The target is a bacterial protein containing a carrier domain, and the sequence used here may be just one domain of it. The binding site combines a helical surface with neighbouring loops, mixing hydrophobic side chains with a few polar and acidic ones.

Target sequence: MTLDRNNLLNYFQKHMGLDTHEIDDETRLFSSGLLDSFSMVDLIFFIEENAKFRVKPTEVNLDNLDSIQRILNFTQARGE

The binder is a 120-residue nanobody, starting from this sequence: DVQLVESGGGLVQPGGSLRLSCAASGDIIIFDDMGWYRQAPGKQRELVATIYRDGSTKYADSVKGRFTISRDNAKNTVYLQMNSLRPEDTAVYYCNAIRIDDGGSFLHYWGQGTLVTVSS

The predicted pose of the binder on its target:
Amino acid sequence: MTLDRNNLLNYFQKHMGLDTHEIDDETRLFSSGLLDSFSMVDLIFFIEENAKFRVKPTEVNLDNLDSIQRILNFTQARGE
Amino acid sequence: DVQLVESGGGLVQPGGSLRLSCAASGDIIIFDDMGWYRQAPGKQRELVATIYRDGSTKYADSVKGRFTISRDNAKNTVYLQMNSLRPEDTAVYYCNAIRIDDGGSFLHYWGQGTLVTVSS
Repeated sequence: MTLDRNNLLNYFQKHMGLDTHEIDDETRLFSSGLLDSFSMVDLIFFIEENAKFRVKPTEVNLDNLDSIQRILNFTQARGE
Repeated sequence: DVQLVESGGGLVQPGGSLRLSCAASGDIIIFDDMGWYRQAPGKQRELVATIYRDGSTKYADSVKGRFTISRDNAKNTVYLQMNSLRPEDTAVYYCNAIRIDDGGSFLHYWGQGTLVTVSS
């Protein structure tokens, strides 16, 4: 099962307490300080549970994960 | 390469205390953030406590007021003081440390875990 925008927003709201009314798909999540480094660790676990792939250590970075759009692009590219 | 090694787990009566330690072995690395996860049999792993480079801390609601995280940067070590222990605190406790490099990569390191059993 691939991640979609609604799954991801629900995850951020429920498990990280992020106010999803104040963010859009381009909002920087980690470099802005909205989410901390342990939130990235937990996000990786969430991605691996909800997709059929393992995230490589070299893929754990801001280029892939620092916004909703980046996360969606990353998971869609790996799901193919 | 770097390995995190936990110690201090064991069997304790409800209401008792334990102090967990986690020290890096191998190459010397200055970690940005450090923390503790735990996993009970048949349950999902949960983040218990975190301590950041600036010394600030966060705790899971289930442990607030009972657990205290601290770090000794000179020894590259993180500690978890666990007081007023309850049977539901029984789990394998895992140390986690994170280094954020200049390129925006989040390098994370895990220990092998130490078992804490709280039982009468």

Numbering runs sequentially along each chain, without an antibody numbering scheme. Nothing here is measured in a laboratory: the structures and the effects on binding are all computational predictions.

In the starting model, the target's Phe38 is surrounded by the binder's Asp33, Tyr37, Leu47, Thr50, Asn96 and Ile98. The nanobody's CDR3 loop runs alongside target Val60 and Leu62, while its framework meets Val41, Asp42 and Phe45. Each round tests one or more replacements on the running best.

## Round 1: Position 98

With p.Ile98Ser in CDR3, the modelled interface deteriorates sharply. The binder's Ile98 packs against the target's Ser37, Phe38 and Val41, whereas the serine variant cannot be placed on the target with confidence. A small, polar side chain probably leaves this largely hydrophobic patch unfilled. The starting design remains the running best.

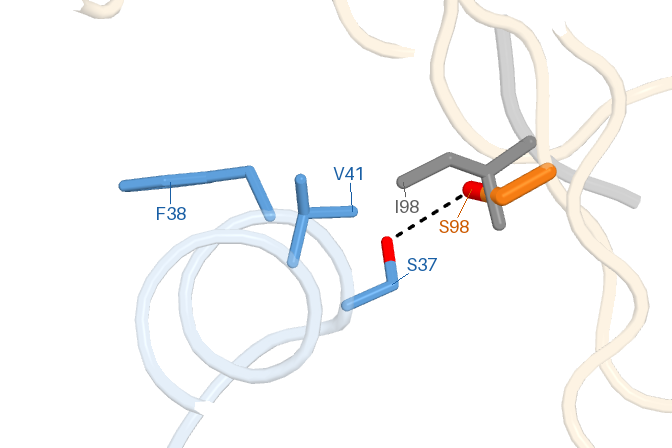
The replacement p.Ile98Ser, with the old side chain in gray, the new one in orange, and target Ser37, Phe38 and Val41 in blue. Here and below, any dashes link polar atoms that lie close in one sampled model; the text counts only contacts that most of the models share.

## Round 2: Position 33

The CDR1 replacement p.Asp33Gln is strongly disfavored by the calculation. The original aspartate hydrogen-bonds to target Ser37 and rests against Phe38. With glutamine, no reliable binding arrangement emerges, perhaps because the longer side chain does not fit where a short polar one does. Asp33 stays.

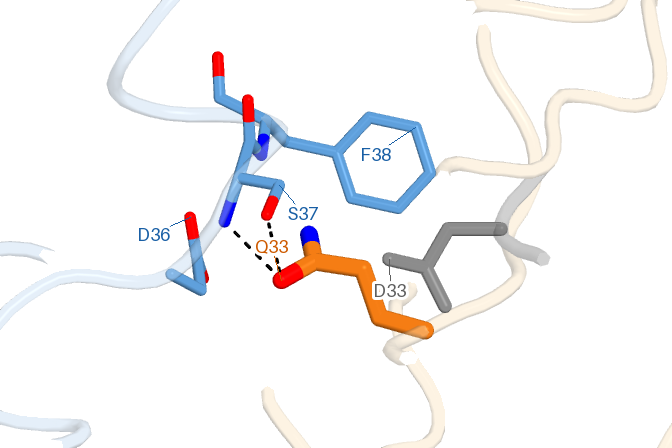
The replacement p.Asp33Gln beside target Asp36, Ser37 and Phe38.

## Round 3: Positions 33 and 96

Combining p.Asp33Ser with p.Asn96Ser in CDR3 makes predicted binding weaker. Both serines still touch target Phe38, and Ser33 preserves the hydrogen bond to Ser37. Elsewhere, the binder's Phe106 gains packing with target Phe30, Val60 and Asn61, but its Tyr37 loses a hydrogen bond to Asp42 and its Trp110 leaves Phe45. The framework losses may outweigh the gains, though neither replacement can be singled out. Both are dropped.

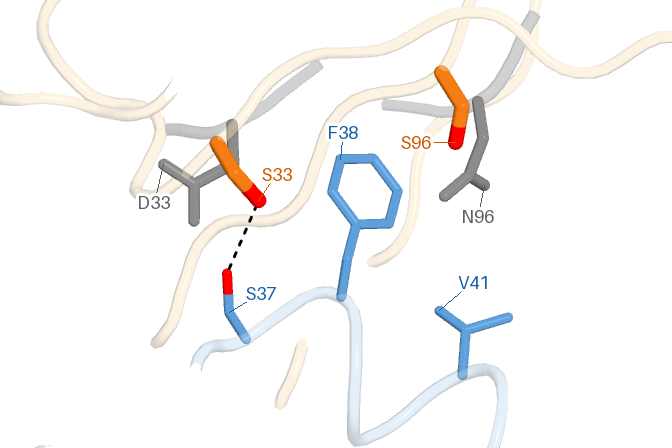
The replacements p.Asp33Ser and p.Asn96Ser near target Ser37, Phe38 and Val41.

## Round 4: Position 105

With p.Ser105Asn in CDR3, the modelled interface improves. Serine only grazes target Val60 and Asn61, and asparagine adds a similarly faint touch on Thr58. An amide is plausible at this partly polar edge, but such light contacts do not explain the gain. Asn105 joins the running best.

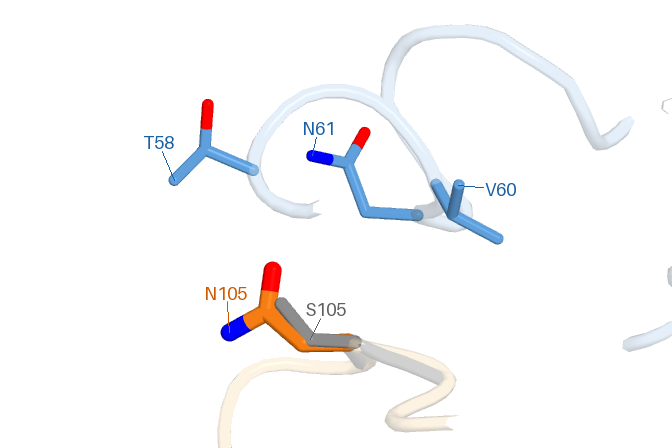
The replacement p.Ser105Asn beside target Thr58, Val60 and Asn61.

## Round 5: Positions 34 and 106

The pairing of p.Met34Trp in CDR1 with p.Phe106Tyr in CDR3 is favored by the calculation. Trp34, like the methionine before it, hardly reaches target Phe38. Tyr106 keeps the phenylalanine's packing against target Ser37, Met40 and Leu62, along with its backbone hydrogen bond to Val60. The unchanged contacts reveal neither the source of the benefit nor which replacement supplies it. Both are carried forward.

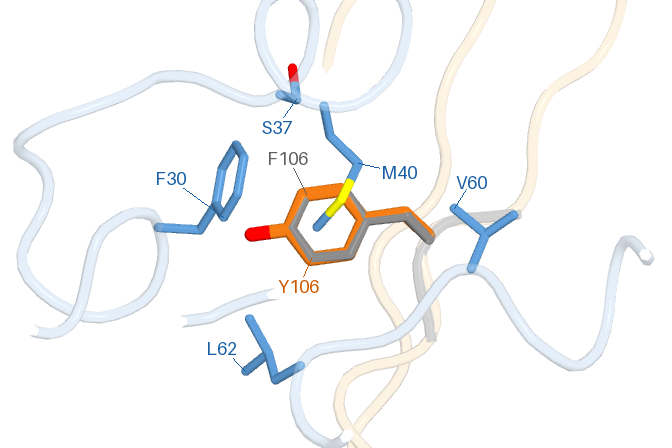
The replacement p.Phe106Tyr among target Phe30, Ser37, Met40, Val60 and Leu62.

## Round 6: Position 52

Predicted binding is much weaker after p.Tyr52Lys in CDR2. Tyrosine hydrogen-bonds to target Asp36 and packs against both Asp36 and Phe38. Lysine might seem a natural partner for an aspartate, yet it only brushes Asp36, and the binder's Tyr37 also loses its bond to Asp42. A flexible positive charge appears to be a poor substitute for a ring bearing a hydroxyl. Tyr52 is retained.

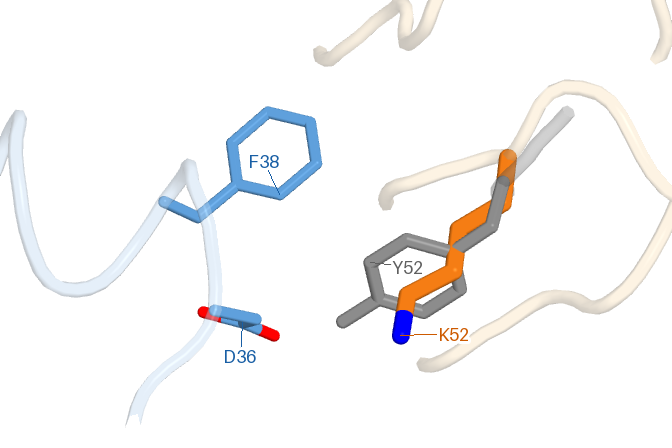
The replacement p.Tyr52Lys next to target Asp36 and Phe38.

## Round 7: Position 58

Also in CDR2, p.Lys58Leu makes the modelled interface deteriorate. The binder's Lys58 forms a salt bridge with target Asp36, while leucine finds no lasting contact. Losing that charge pair is the likely cost, so a positive charge seems useful when it approaches Asp36 from this position. The lysine stays.

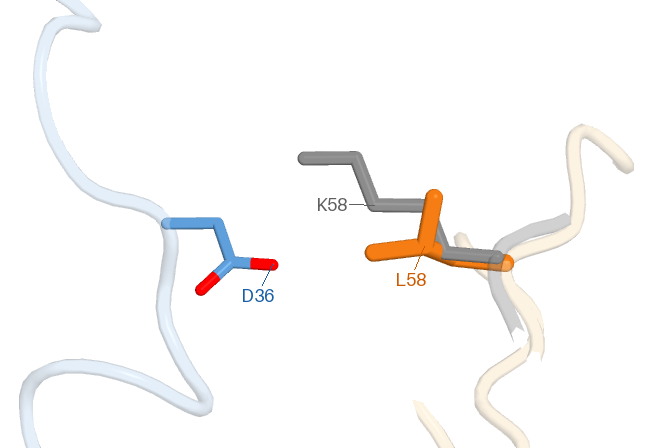
The replacement p.Lys58Leu near target Asp36.

## Round 8: Positions 104 and 108

Together, p.Gly104Pro and p.His108Leu in CDR3 leave predicted binding essentially unchanged. Pro104 keeps glycine's backbone hydrogen bond with target Leu62 and adds packing against that residue. Leu108 lies against target Val41 and Val60, just as histidine does. The extra hydrophobic contact brings no net gain, although opposing effects could be cancelling. Neither replacement is adopted.

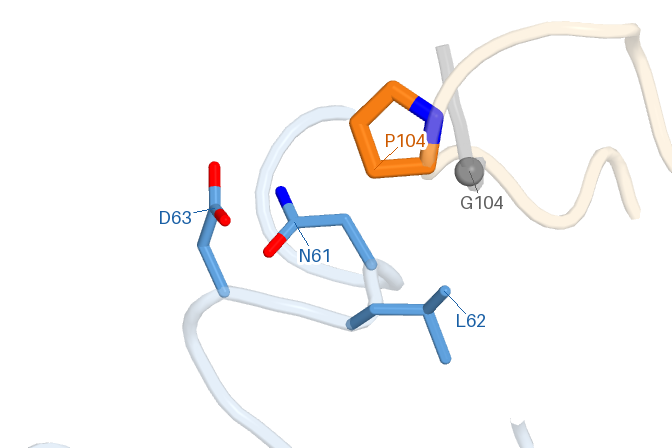
The replacement p.Gly104Pro beside target Asn61, Leu62 and Asp63.

## Round 9: Positions 52 and 104

The calculation strongly disfavors p.Tyr52Ser combined with p.Gly104Val. Ser52 has no stable contact with the target, giving up tyrosine's interactions with Asp36 and Phe38. Val104 behaves much like the earlier proline, keeping the backbone bond to target Leu62 and packing against it. That makes the missing tyrosine the likelier cause, though this pair cannot isolate it. The running best is unchanged.

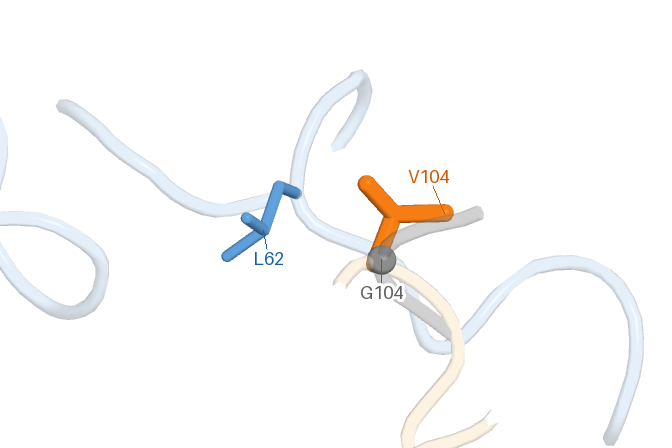
The replacement p.Gly104Val against target Leu62.

## Round 10: Position 98

After p.Ile98Phe, the modelled interface deteriorates badly. Phenylalanine still packs against target Ser37, Phe38 and Val41, but the binder's framework loses contacts: Tyr37 with Asp42, Arg45 with Phe45, and Trp110 with Val41. The larger ring may wedge the surfaces apart. Taken with the serine result, this suggests that the spot needs a hydrophobic side chain of moderate size. Ile98 remains.

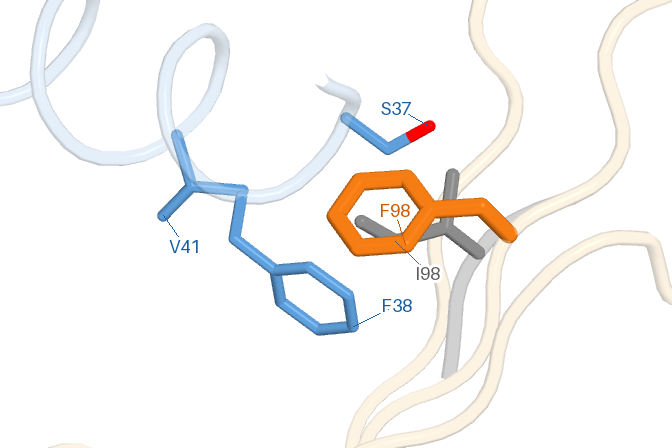
The replacement p.Ile98Phe against target Ser37, Phe38 and Val41.

## Round 11: Position 50

The CDR2 replacement p.Thr50Ile weakens predicted binding. Both threonine and isoleucine pack against target Phe38, but with isoleucine present, the binder's Tyr52 no longer does. The added bulk may crowd its neighbour away from the ring, offsetting any benefit of a more hydrophobic side chain. Thr50 is kept.

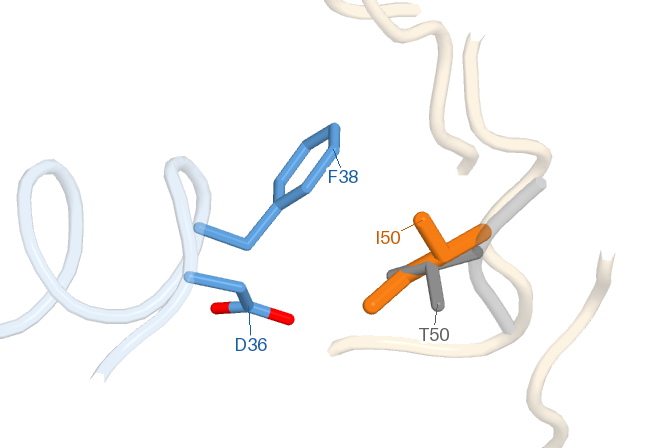
The replacement p.Thr50Ile near target Asp36 and Phe38.

## Round 12: Positions 100 and 106

Making p.Ile100Leu and p.Tyr106Pro together in CDR3 is heavily disfavored by the calculation. No trustworthy model of the complex results. Ile100 has only a glancing contact with target Ser37, while Tyr106 provides both packing and a backbone bond to Val60. Proline lacks the aromatic ring and the backbone NH, which makes it the stronger suspect, though leucine may contribute. Both are discarded.

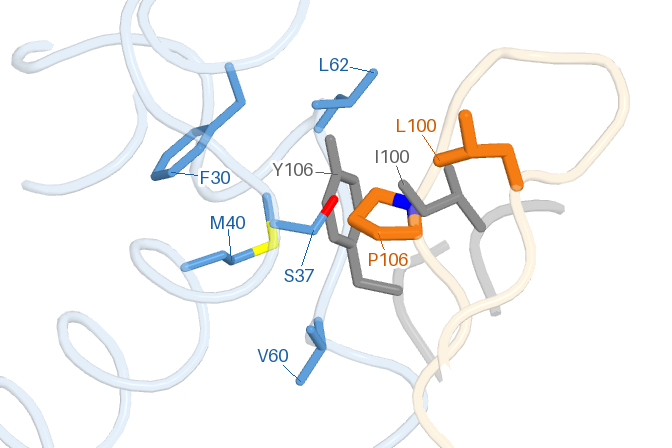
The replacements p.Tyr106Pro and p.Ile100Leu, with target Phe30, Ser37, Met40, Val60 and Leu62.

## Round 13: Position 108

With p.His108Ala, predicted binding is stronger. Histidine packs against target Val41 and Val60, whereas alanine only skims Val41, and the binder's Tyr37 also stops packing against Phe38. These losses do not account for the improvement. A smaller side chain might let the loop settle more comfortably, which would be compatible with the lack of gain from the earlier pair containing leucine. Ala108 enters the running best.

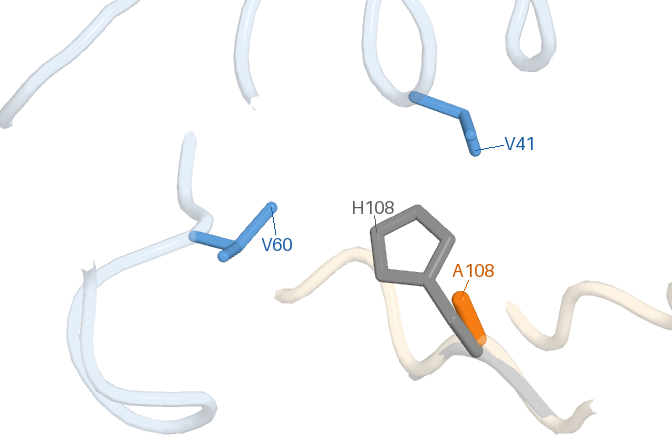
The replacement p.His108Ala beside target Val41 and Val60.

## Round 14: Positions 52 and 105

The modelled interface deteriorates greatly under p.Tyr52Ile and p.Asn105Met. Ile52 keeps only a faint touch on target Phe38 and nothing with Asp36. In the running best, Asn105 now hydrogen-bonds to target Asn61, and methionine trades that bond for packing against Thr58. Either loss could matter, although the result matches the other variants lacking Tyr52. Neither replacement is kept.

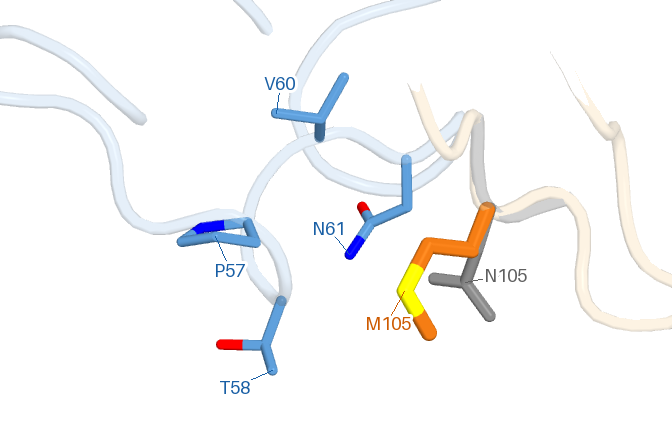
The replacement p.Asn105Met near target Pro57, Thr58, Val60 and Asn61.

## Round 15: Position 106

On its own, p.Tyr106Leu leaves predicted binding far weaker. Leucine keeps the backbone bond to target Val60 and still meets Ser37 and Met40, but its packing shifts from Leu62 to Val60. The binder's Gly104 also loses its backbone bond with Leu62. An aromatic ring, whether phenylalanine or tyrosine, seems to span this surface and hold the loop in place. Tyr106 stays.

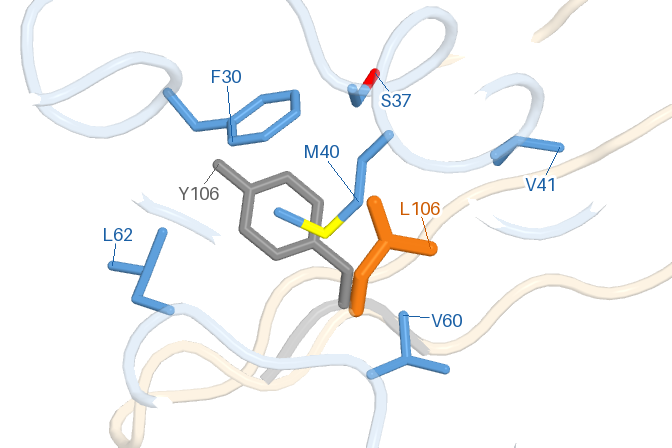
The replacement p.Tyr106Leu among target Phe30, Ser37, Met40, Val41, Val60 and Leu62.

## Round 16: Position 102

The calculation is about indifferent to p.Asp102Ser in CDR3. Neither aspartate nor serine makes persistent contact with the target, so removing the charge presumably has little to disturb. The running best keeps Asp102.

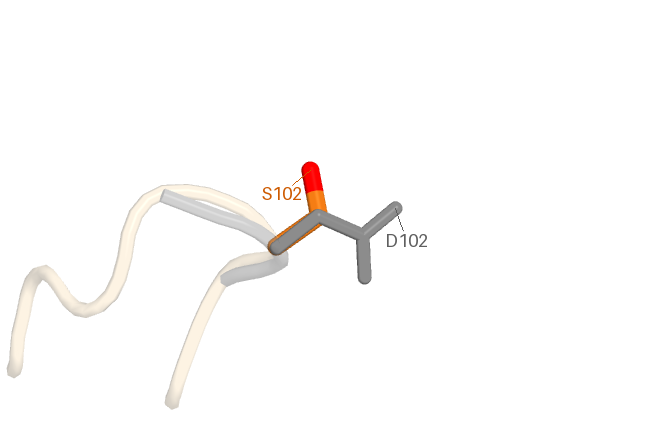
The replacement p.Asp102Ser, with no target residue close enough to be drawn.

## Round 17: Position 105

Restoring the original residue with p.Asn105Ser leaves the modelled interface about as good as before. The hydrogen bond to target Asn61 gives way to light contact with Val60 and Asn61, so that bond appears dispensable. Asparagine's advantage in round 4 may depend on the surrounding sequence, which has since changed. Asn105 is retained.

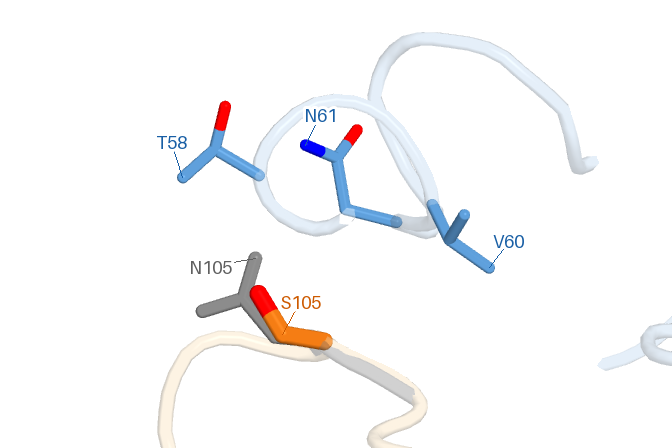
The replacement p.Asn105Ser beside target Thr58, Val60 and Asn61.

## Round 18: Positions 35 and 52

The combination of p.Gly35Ile in CDR1 and p.Tyr52Lys is strongly disfavored by the calculation. The binder's position on the target becomes uncertain. Gly35 sits just within reach of target Phe38, so isoleucine could crowd that ring. However, Lys52 alone already carries a large predicted penalty, leaving isoleucine's share unknown. Both replacements are dropped.

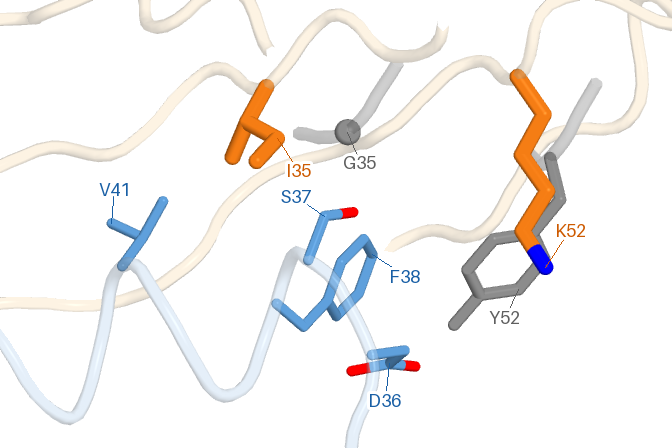
The replacements p.Tyr52Lys and p.Gly35Ile near target Asp36, Ser37, Phe38 and Val41.

## What this target wants

The best design overall comes from round 13 and carries p.Met34Trp, p.Ser105Asn, p.Phe106Tyr and p.His108Ala. Its interface is modelled with confidence, and its predicted binding is much stronger than that of the starting design.

Final sequence: DVQLVESGGGLVQPGGSLRLSCAASGDIIIFDDWGWYRQAPGKQRELVATIYRDGSTKYADSVKGRFTISRDNAKNTVYLQMNSLRPEDTAVYYCNAIRIDDGGNYLAYWGQGTLVTVSS

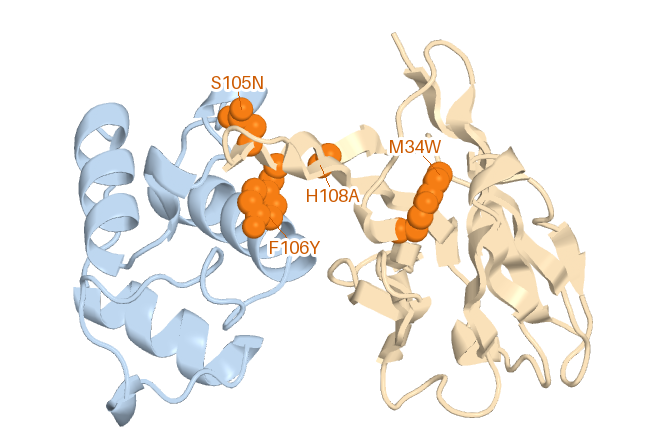
The whole final complex, with the target in pale blue, the binder in pale orange, and side chains that differ from the start as orange spheres.

The predictions favor a closely fitted surface around the target's Phe38. On the binder, that means a medium-sized hydrophobic isoleucine at 98, a compact threonine at 50 and a short polar residue at 33, preferably aspartate, to bond with target Ser37. Tyrosine at 52 serves both Phe38 and Asp36, and lysine at 58 is preferred over leucine, probably for its charge.

Along the target's Val60 and Leu62, the models favor backbone pairing with binder positions 104 and 106, supported by an aromatic ring at 106. Alanine is preferred over histidine at 108, while 102 and 105 each tolerate serine. The framework completes the modelled interface, with Tyr37 bonding to target Asp42, Leu47 against Phe38, Arg45 against Phe45, and Trp110 against Val41 and Phe45.

The calculations argue against replacing Tyr52, removing the ring at 106, making position 98 small and polar or large and aromatic, and lengthening the side chains at 33 or 50. They favor keeping the existing backbone and framework bonds intact over simply adding hydrophobic contact.